Side-chain changes in a minibinder against a Nocardia Clp R domain-containing protein

A tryptophan on a helix was the most distinctive residue of the binding site on the target, a Clp R domain-containing protein from Nocardia. With nearby glycine, tyrosine and alanine residues it formed a largely nonpolar strip bordered by charges. All structures and binding effects described here were computed, and none should be taken as a laboratory measurement.

Target sequence: MTQPDAALTLTPRTNWVFGYAQAVARERGHDYIGPEHLQLAILDNPDAVPVHVLGSLGGEPREIAETLRSAMRSDAYEPAANRNRIVGAAGDLARRFGHDYIGVEHLQLALLRNRECLAIRELAGAGVCLDEFEAALTEQMRS

Starting minibinder, 64 residues: SDKPMSKEEENEMSLRSFFRLAKHMNKEGAIDINNPEDIEKFVKEFAKAFPGFDKYYEEWEKKQ

Backbone model:
Amino acid sequence: MTQPDAALTLTPRTNWVFGYAQAVARERGHDYIGPEHLQLAILDNPDAVPVHVLGSLGGEPREIAETLRSAMRSDAYEPAANRNRIVGAAGDLARRFGHDYIGVEHLQLALLRNRECLAIRELAGAGVCLDEFEAALTEQMRS
Amino acid sequence: SDKPMSKEEENEMSLRSFFRLAKHMNKEGAIDINNPEDIEKFVKEFAKAFPGFDKYYEEWEKKQ
């Protein structure tokens, strides 16, 4: 029986991504977690599936993370407290693939659903083809 | 897809995450990575997000 809420289990790496995002937010004086904190946390964890995939497409995760950190200090940054919405979207994606867990790859796909947010605009601005990134992540989940 | 992690892998991941974040904060002037008091304070902040990290860090540091 499939539940519509966030009953799925976060993988250990996904849990560490949330913890890292929380630490980033706290150190910046942010009492919320949004797409930028989550994207930075993913990029700063080189063992995560999305980072491996990004590298295989010619992206440079460290450089993108540096530009995202700078962008988060700029006037382009708009605070957003939408962690729960992003987790919900990741759970929906996991269920569509028949997975009983939420991995970092599901989280990254959920983030890619909002291509207008600063986090995803910084990926695109660094030369990452978002359609190819999404397709490669999707292919990883079929294995 | 993410695989189960051993306790050793979880500890190593948390240490790498800690120093990576500390390095970025040091570069931006938010902490001094060479100041033991700054590091001890940040270990406690990091442990709020990663319960048990402070105990692990103490044990790891003694072995260096």

In the starting model, the binder's first helix laid Met13, Ser17 and Leu21 along target Trp16, Tyr20 and Ala23. Binder Ala49, in the second helix, and Phe50, just beyond it, covered target Gly19. Each candidate was made from the incumbent, the best design up to that point, and compared with it. Changes always refer to binder residues.

R20I left computed binding essentially unchanged. In the first helix, arginine had hydrogen-bonded to the backbone of target Asp44 and touched Pro46, whereas isoleucine only rested against Asp44. Binder Asp2 gained a salt bridge to target Arg13, which may have offset the loss. The starting design remained the incumbent.

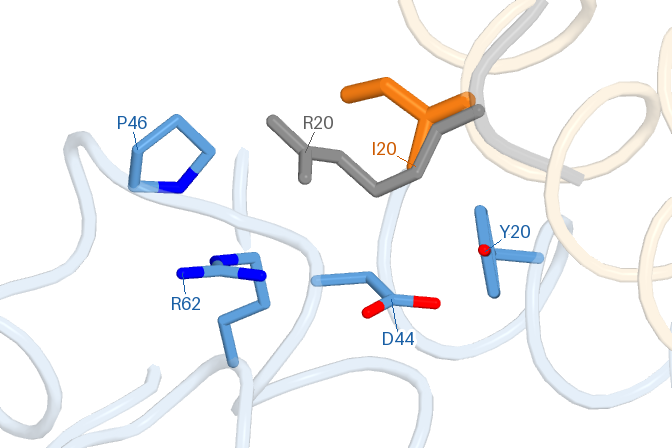
R20I near target Tyr20, Asp44 and Pro46, with the old side chain in gray, the new one in orange and target residues in blue. In every panel, a dashed line is a polar contact in that particular model; the description keeps to bonds found in a majority of the models.

M25A was predicted to be tolerated, without benefit. Methionine, in the first helix, had leaned on target Glu27, which alanine scarcely reached. The long side chain apparently added little, and the change was not kept.

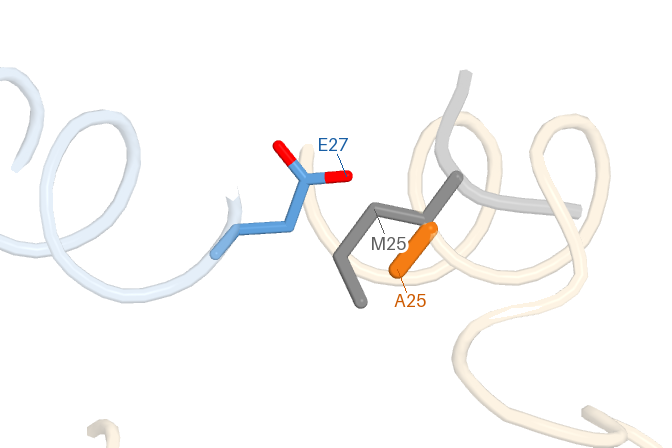
M25A beside target Glu27.

D2Y made no appreciable difference to predicted binding and was set aside. Aspartate, in the binder's N-terminal loop, had touched target Thr11 and lain near the similarly charged Glu105. Tyrosine removed that charge, but its placement was too uncertain to interpret.

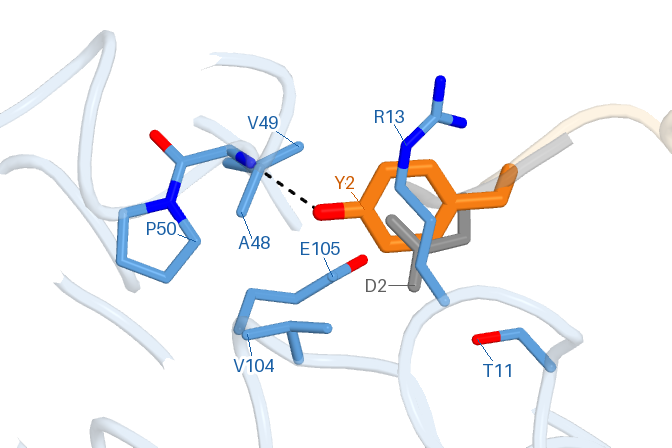
D2Y near target Thr11, Arg13 and Glu105.

With R20I and A30K together, computed binding went up. Isoleucine again rested on target Asp44. At loop position 30, where alanine had made no lasting contact, lysine formed a salt bridge with target Glu27 and a hydrogen bond to its backbone. Because R20I alone had been neutral, the lysine probably supplied the gain. Both changes entered the incumbent.

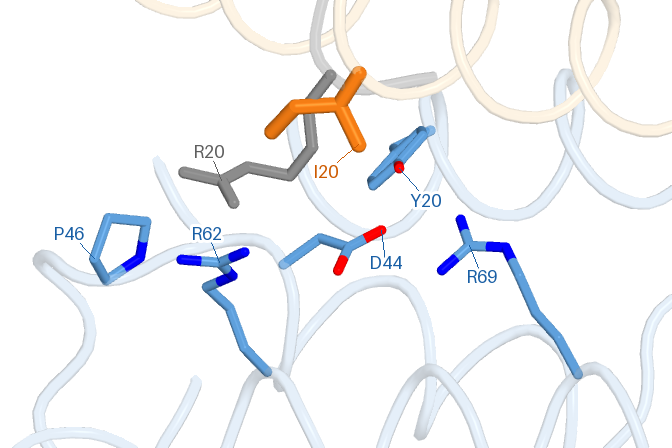
R20I, one change of the pair, near target Tyr20, Asp44 and Pro46.

F50N was predicted to destabilize the complex severely and was rejected. Phenylalanine had lain across target Trp16, Gly19 and Tyr20, while asparagine could not be placed reliably. Glycine leaves a hollow on a helix surface, and a small polar amide was probably a poor substitute for the ring covering it.

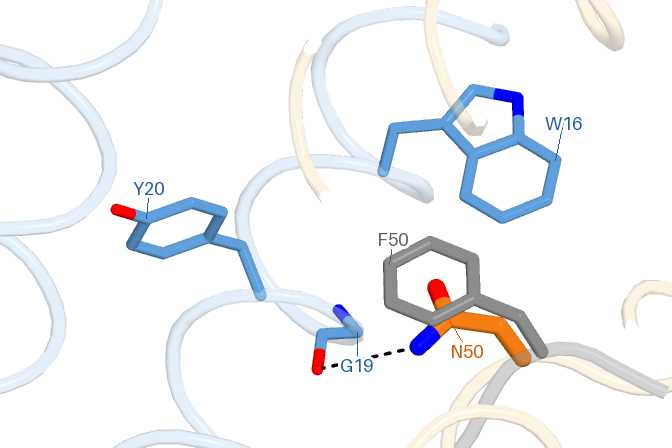
F50N with target Trp16, Gly19 and Tyr20.

Computed binding went down with K30Y. Tyrosine lay against target Glu27 and Arg28 but made neither the salt bridge nor the backbone hydrogen bond of lysine. Packing was also lost elsewhere, including that of binder Phe46 on target Ala23. Bulk apparently could not replace a positive charge here, and lysine stayed.

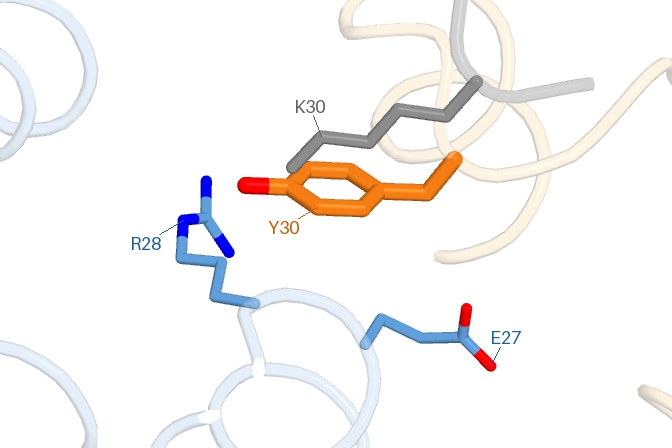
K30Y beside target Glu27 and Arg28.

The combination of R16V and A49D was predicted to be damaging. In the first helix, valine kept arginine's contact with target Pro46 but lost its salt bridge to Asp47. Aspartate kept alanine's contacts with target Gly19 and Gln22 and added a salt bridge to Arg26. Either the lost charge pair or a carboxylate beside the nonpolar strip could have been responsible. Neither change was kept.

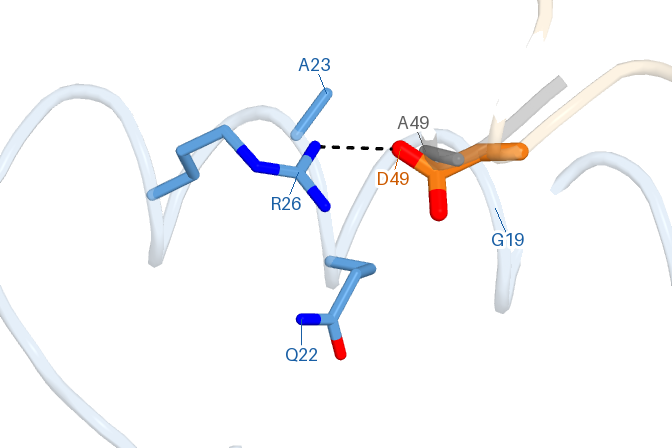
A49D, one change of the pair, with target Gly19, Gln22 and Arg26.

I20V with H24N lowered computed binding, so the incumbent stood. Valine still touched target Asp44. Asparagine, a turn further along the first helix, stayed against target Arg69 but lacked histidine's hydrogen bond to it. The smaller side chains may have fitted this edge less closely, although their effects could not be separated.

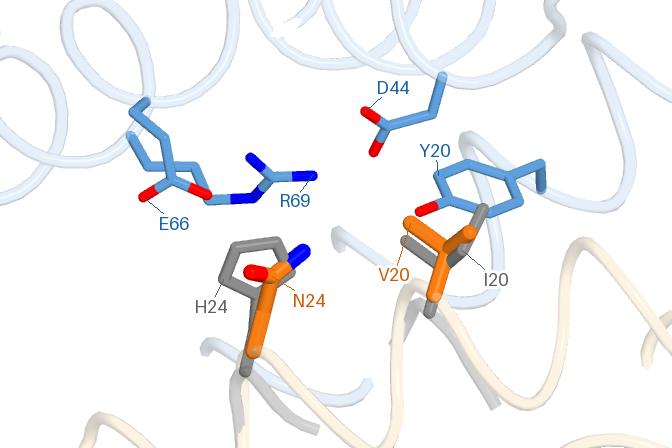
H24N and I20V near target Asp44, Glu66 and Arg69.

L21Y was predicted to destabilize the complex and was discarded. Leucine had nestled among target Tyr20, Ala23 and Val24, whereas the tyrosine had no well-defined position. A longer, rigid side chain with a polar tip may have been hard to accommodate on that nonpolar patch.

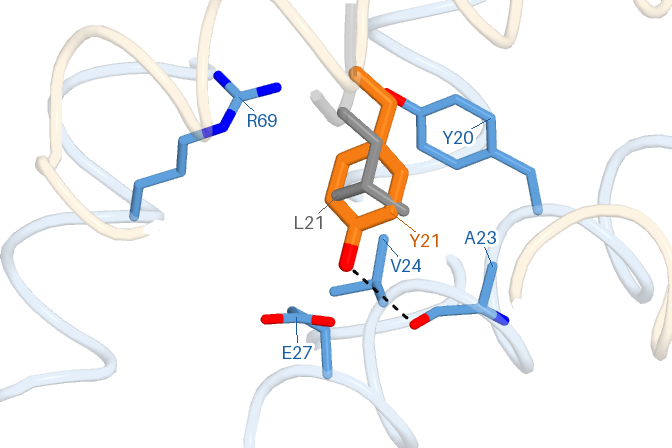
L21Y among target Tyr20, Ala23, Val24 and Glu27.

M25A was tried again, now alongside binder Ile20 and Lys30, and computed binding went up. As before, alanine gave up most of methionine's contact with target Glu27. This time binder Phe42 came against Glu27, and binder His24 switched its hydrogen bond from target Arg69 to Glu66. Removing bulk may have let the neighbors settle, a benefit that evidently depended on the surrounding sequence. The change was carried forward.

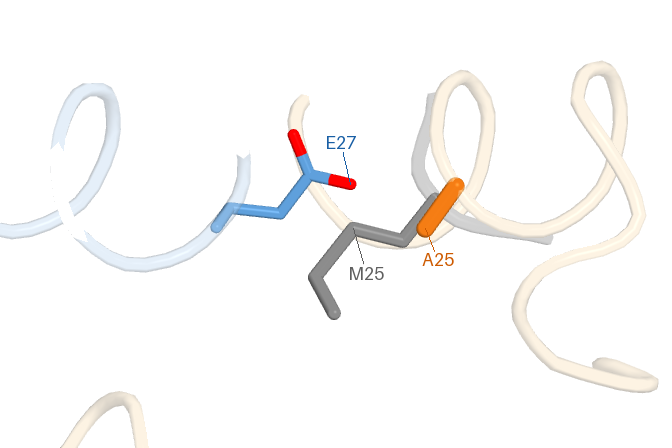
M25A with target Glu27.

M13F together with S17H was predicted to be strongly damaging, and neither was retained. Phenylalanine extended methionine's contact with target Trp16 to Asn45 and Pro46. Histidine kept serine's contacts with target Trp16 and Tyr20 and hydrogen-bonded to the Asp44 backbone. However, binder Arg16 and Ile20 lost their packing on target Pro46 and Asp44, respectively, suggesting that the added rings crowded the helix.

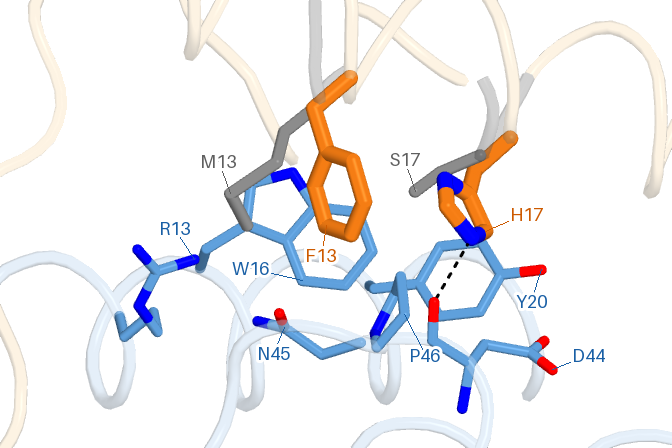
S17H and M13F near target Trp16, Tyr20, Asp44, Asn45 and Pro46.

K30R was predicted to stabilize the complex and joined the incumbent. Arginine preserved the salt bridge to target Glu27, and also lay against that residue and hydrogen-bonded to its backbone. The broad guanidinium group probably engaged side chain and backbone together well enough to outweigh its proximity to the positive target Arg28.

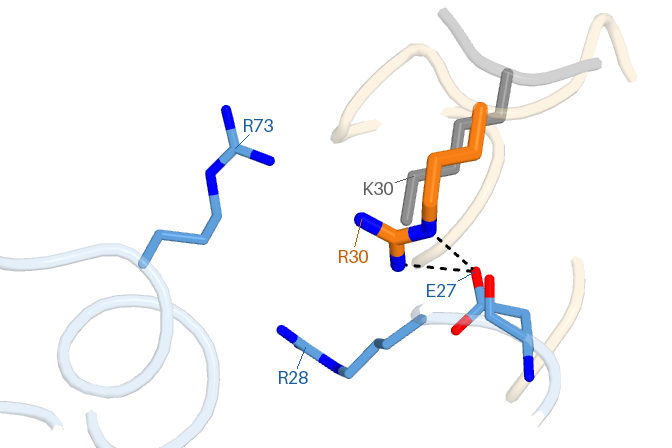
K30R near target Glu27, Arg28 and Arg73.

Computed binding fell sharply with A25H. In the incumbent, alanine sat against target Glu27, but the model gave histidine no dependable placement. With methionine also having offered no advantage, the likely reading was that little room existed here. Alanine was retained.

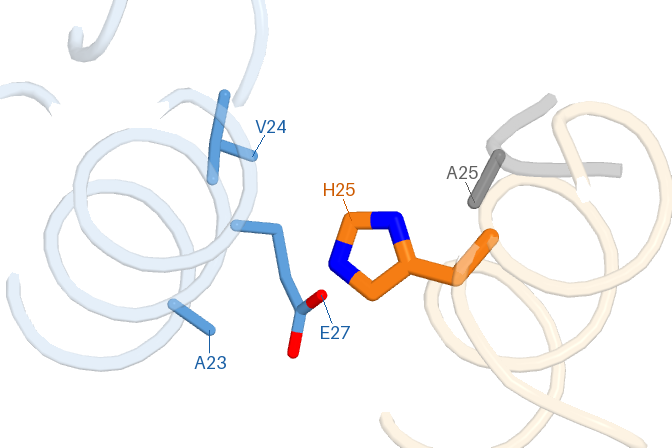
A25H near target Ala23, Val24 and Glu27.

M13L was predicted to be tolerated but brought no gain and was not adopted. Leucine maintained methionine's contact with target Trp16 and also reached Asn45. Either medium-sized aliphatic side chain seemed adequate against the indole ring.

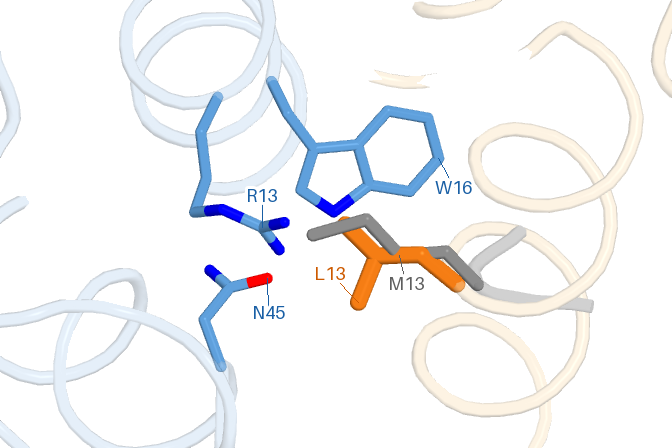
M13L with target Arg13, Trp16 and Asn45.

With E45Q, computed binding held about level, and the incumbent stayed. Glutamate in the second helix had formed a salt bridge with target Arg26, while glutamine simply lay against Arg26 and Glu27. The charge pair was apparently worth little, as is common where water competes for both partners.

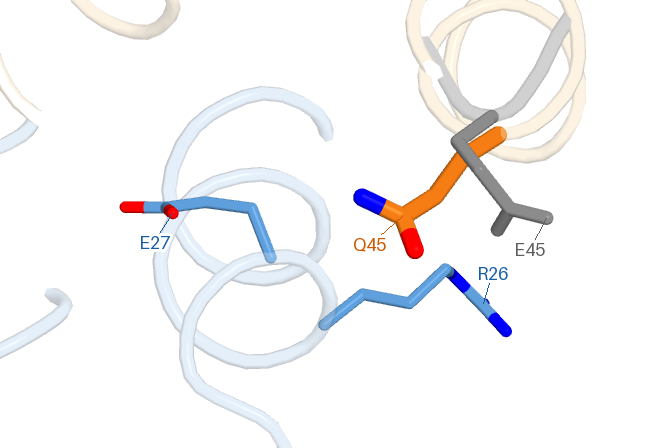
E45Q beside target Arg26 and Glu27.

Pairing R16K with L21F was predicted to destabilize the complex greatly. Lysine exchanged arginine's packing on target Pro46 for a salt bridge to Asp47. Phenylalanine touched target Tyr20 and Glu27 as well as leucine's partners, Ala23 and Val24. These contacts did not explain the loss. A poor fit for rings at binder position 21 would agree with L21Y, but the lysine could not be excluded as a cause. Both were dropped.

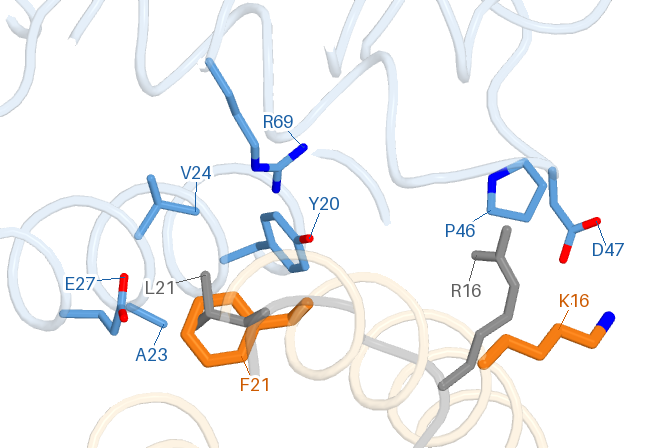
L21F and R16K with target Tyr20, Ala23, Val24, Pro46 and Asp47.

S17G was predicted to be advantageous and was carried forward. Serine had rested against target Tyr20, and with glycine the binder backbone itself hydrogen-bonded to that residue. Glycine usually costs a helix some stability, but here the absence of a side chain may have allowed a closer approach to the tyrosine.

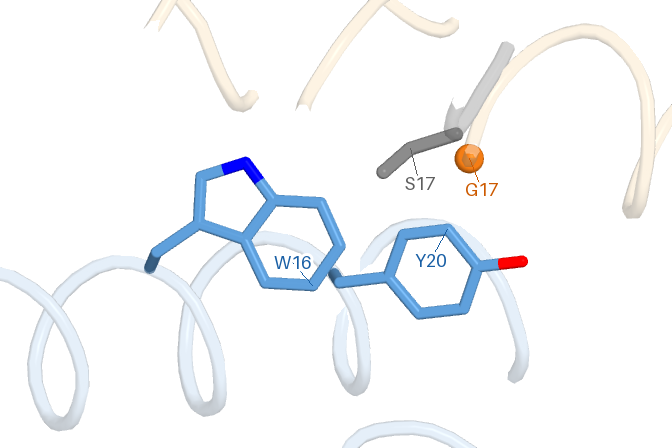
S17G beside target Trp16 and Tyr20.

Computed binding went down steeply when S14M was combined with G17L. In the first helix, serine's hydrogen bond to target Trp16 gave way to methionine packing. Leucine pressed on target Trp16, Tyr20 and Asp44, and the backbone hydrogen bond to Tyr20 disappeared. Lost hydrogen bonds, crowding at binder position 17, or both could have accounted for the result, and the pair was rejected.

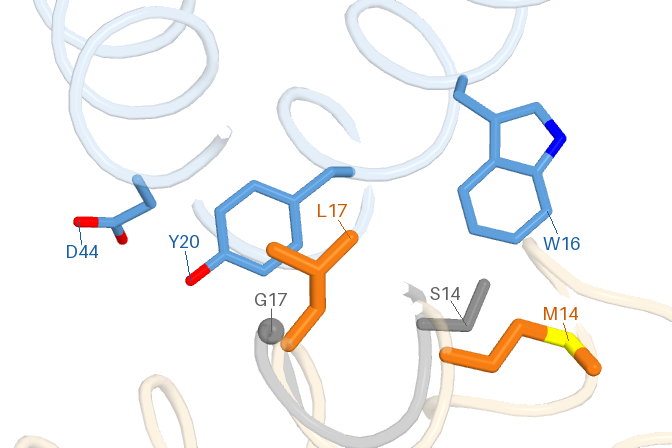
G17L and S14M near target Trp16, Tyr20 and Asp44.

K3Q with F42H was predicted to be neutral and was not kept. In the N-terminal loop, glutamine lost the backbone hydrogen bond that lysine had made to target Arg13 and only grazed Pro12. In the second helix, histidine retained little of phenylalanine's contact with target Glu27. Neither original contact appeared essential.

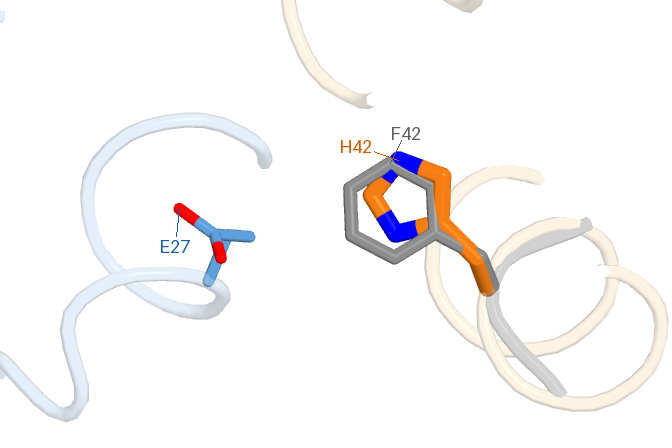
F42H, one change of the pair, beside target Glu27.

The best design overall was the candidate that introduced S17G. It differed from the start by S17G, R20I, M25A and A30R, and its computed binding was far stronger, with a confidently modelled interface.

Best design: SDKPMSKEEENEMSLRGFFILAKHANKEGRIDINNPEDIEKFVKEFAKAFPGFDKYYEEWEKKQ

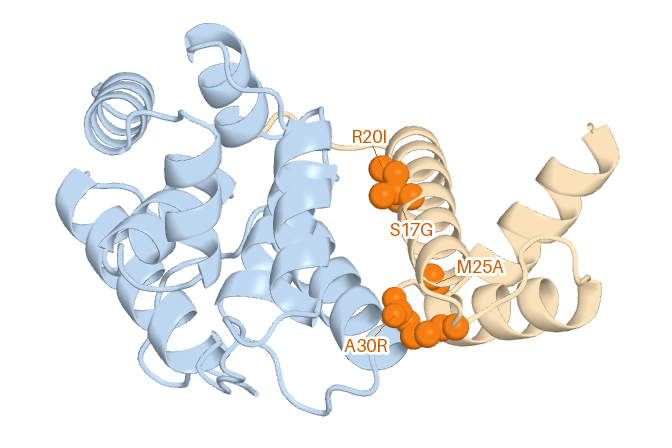
The whole complex, with the target in pale blue, the binder in pale orange and the side chains that differ from the start as orange spheres.

Taken together, the predictions favored a binder that covered the target's strip from Trp16 to Val24 with closely matched nonpolar side chains. These were an aromatic Phe50 over target Gly19, Leu21 against target Ala23 and Val24, and methionine or leucine at position 13 against target Trp16. Where the first helix passed target Tyr20 and Glu27, the preference was for very small residues, Gly17 and Ala25.

At the rim, the predictions favored a positive side chain at binder position 30, arginine over lysine, to engage target Glu27. They also supported keeping binder Ser14, Arg16, Ile20, His24 and Ala49, though only on the evidence of paired changes, while positions 2, 3, 42 and 45 accepted the substitutions tried. They argued against a small polar residue at position 50, tyrosine at 21 or 30, histidine at 25 and, probably, any bulky side chain at 17, even when the added bulk made new contacts.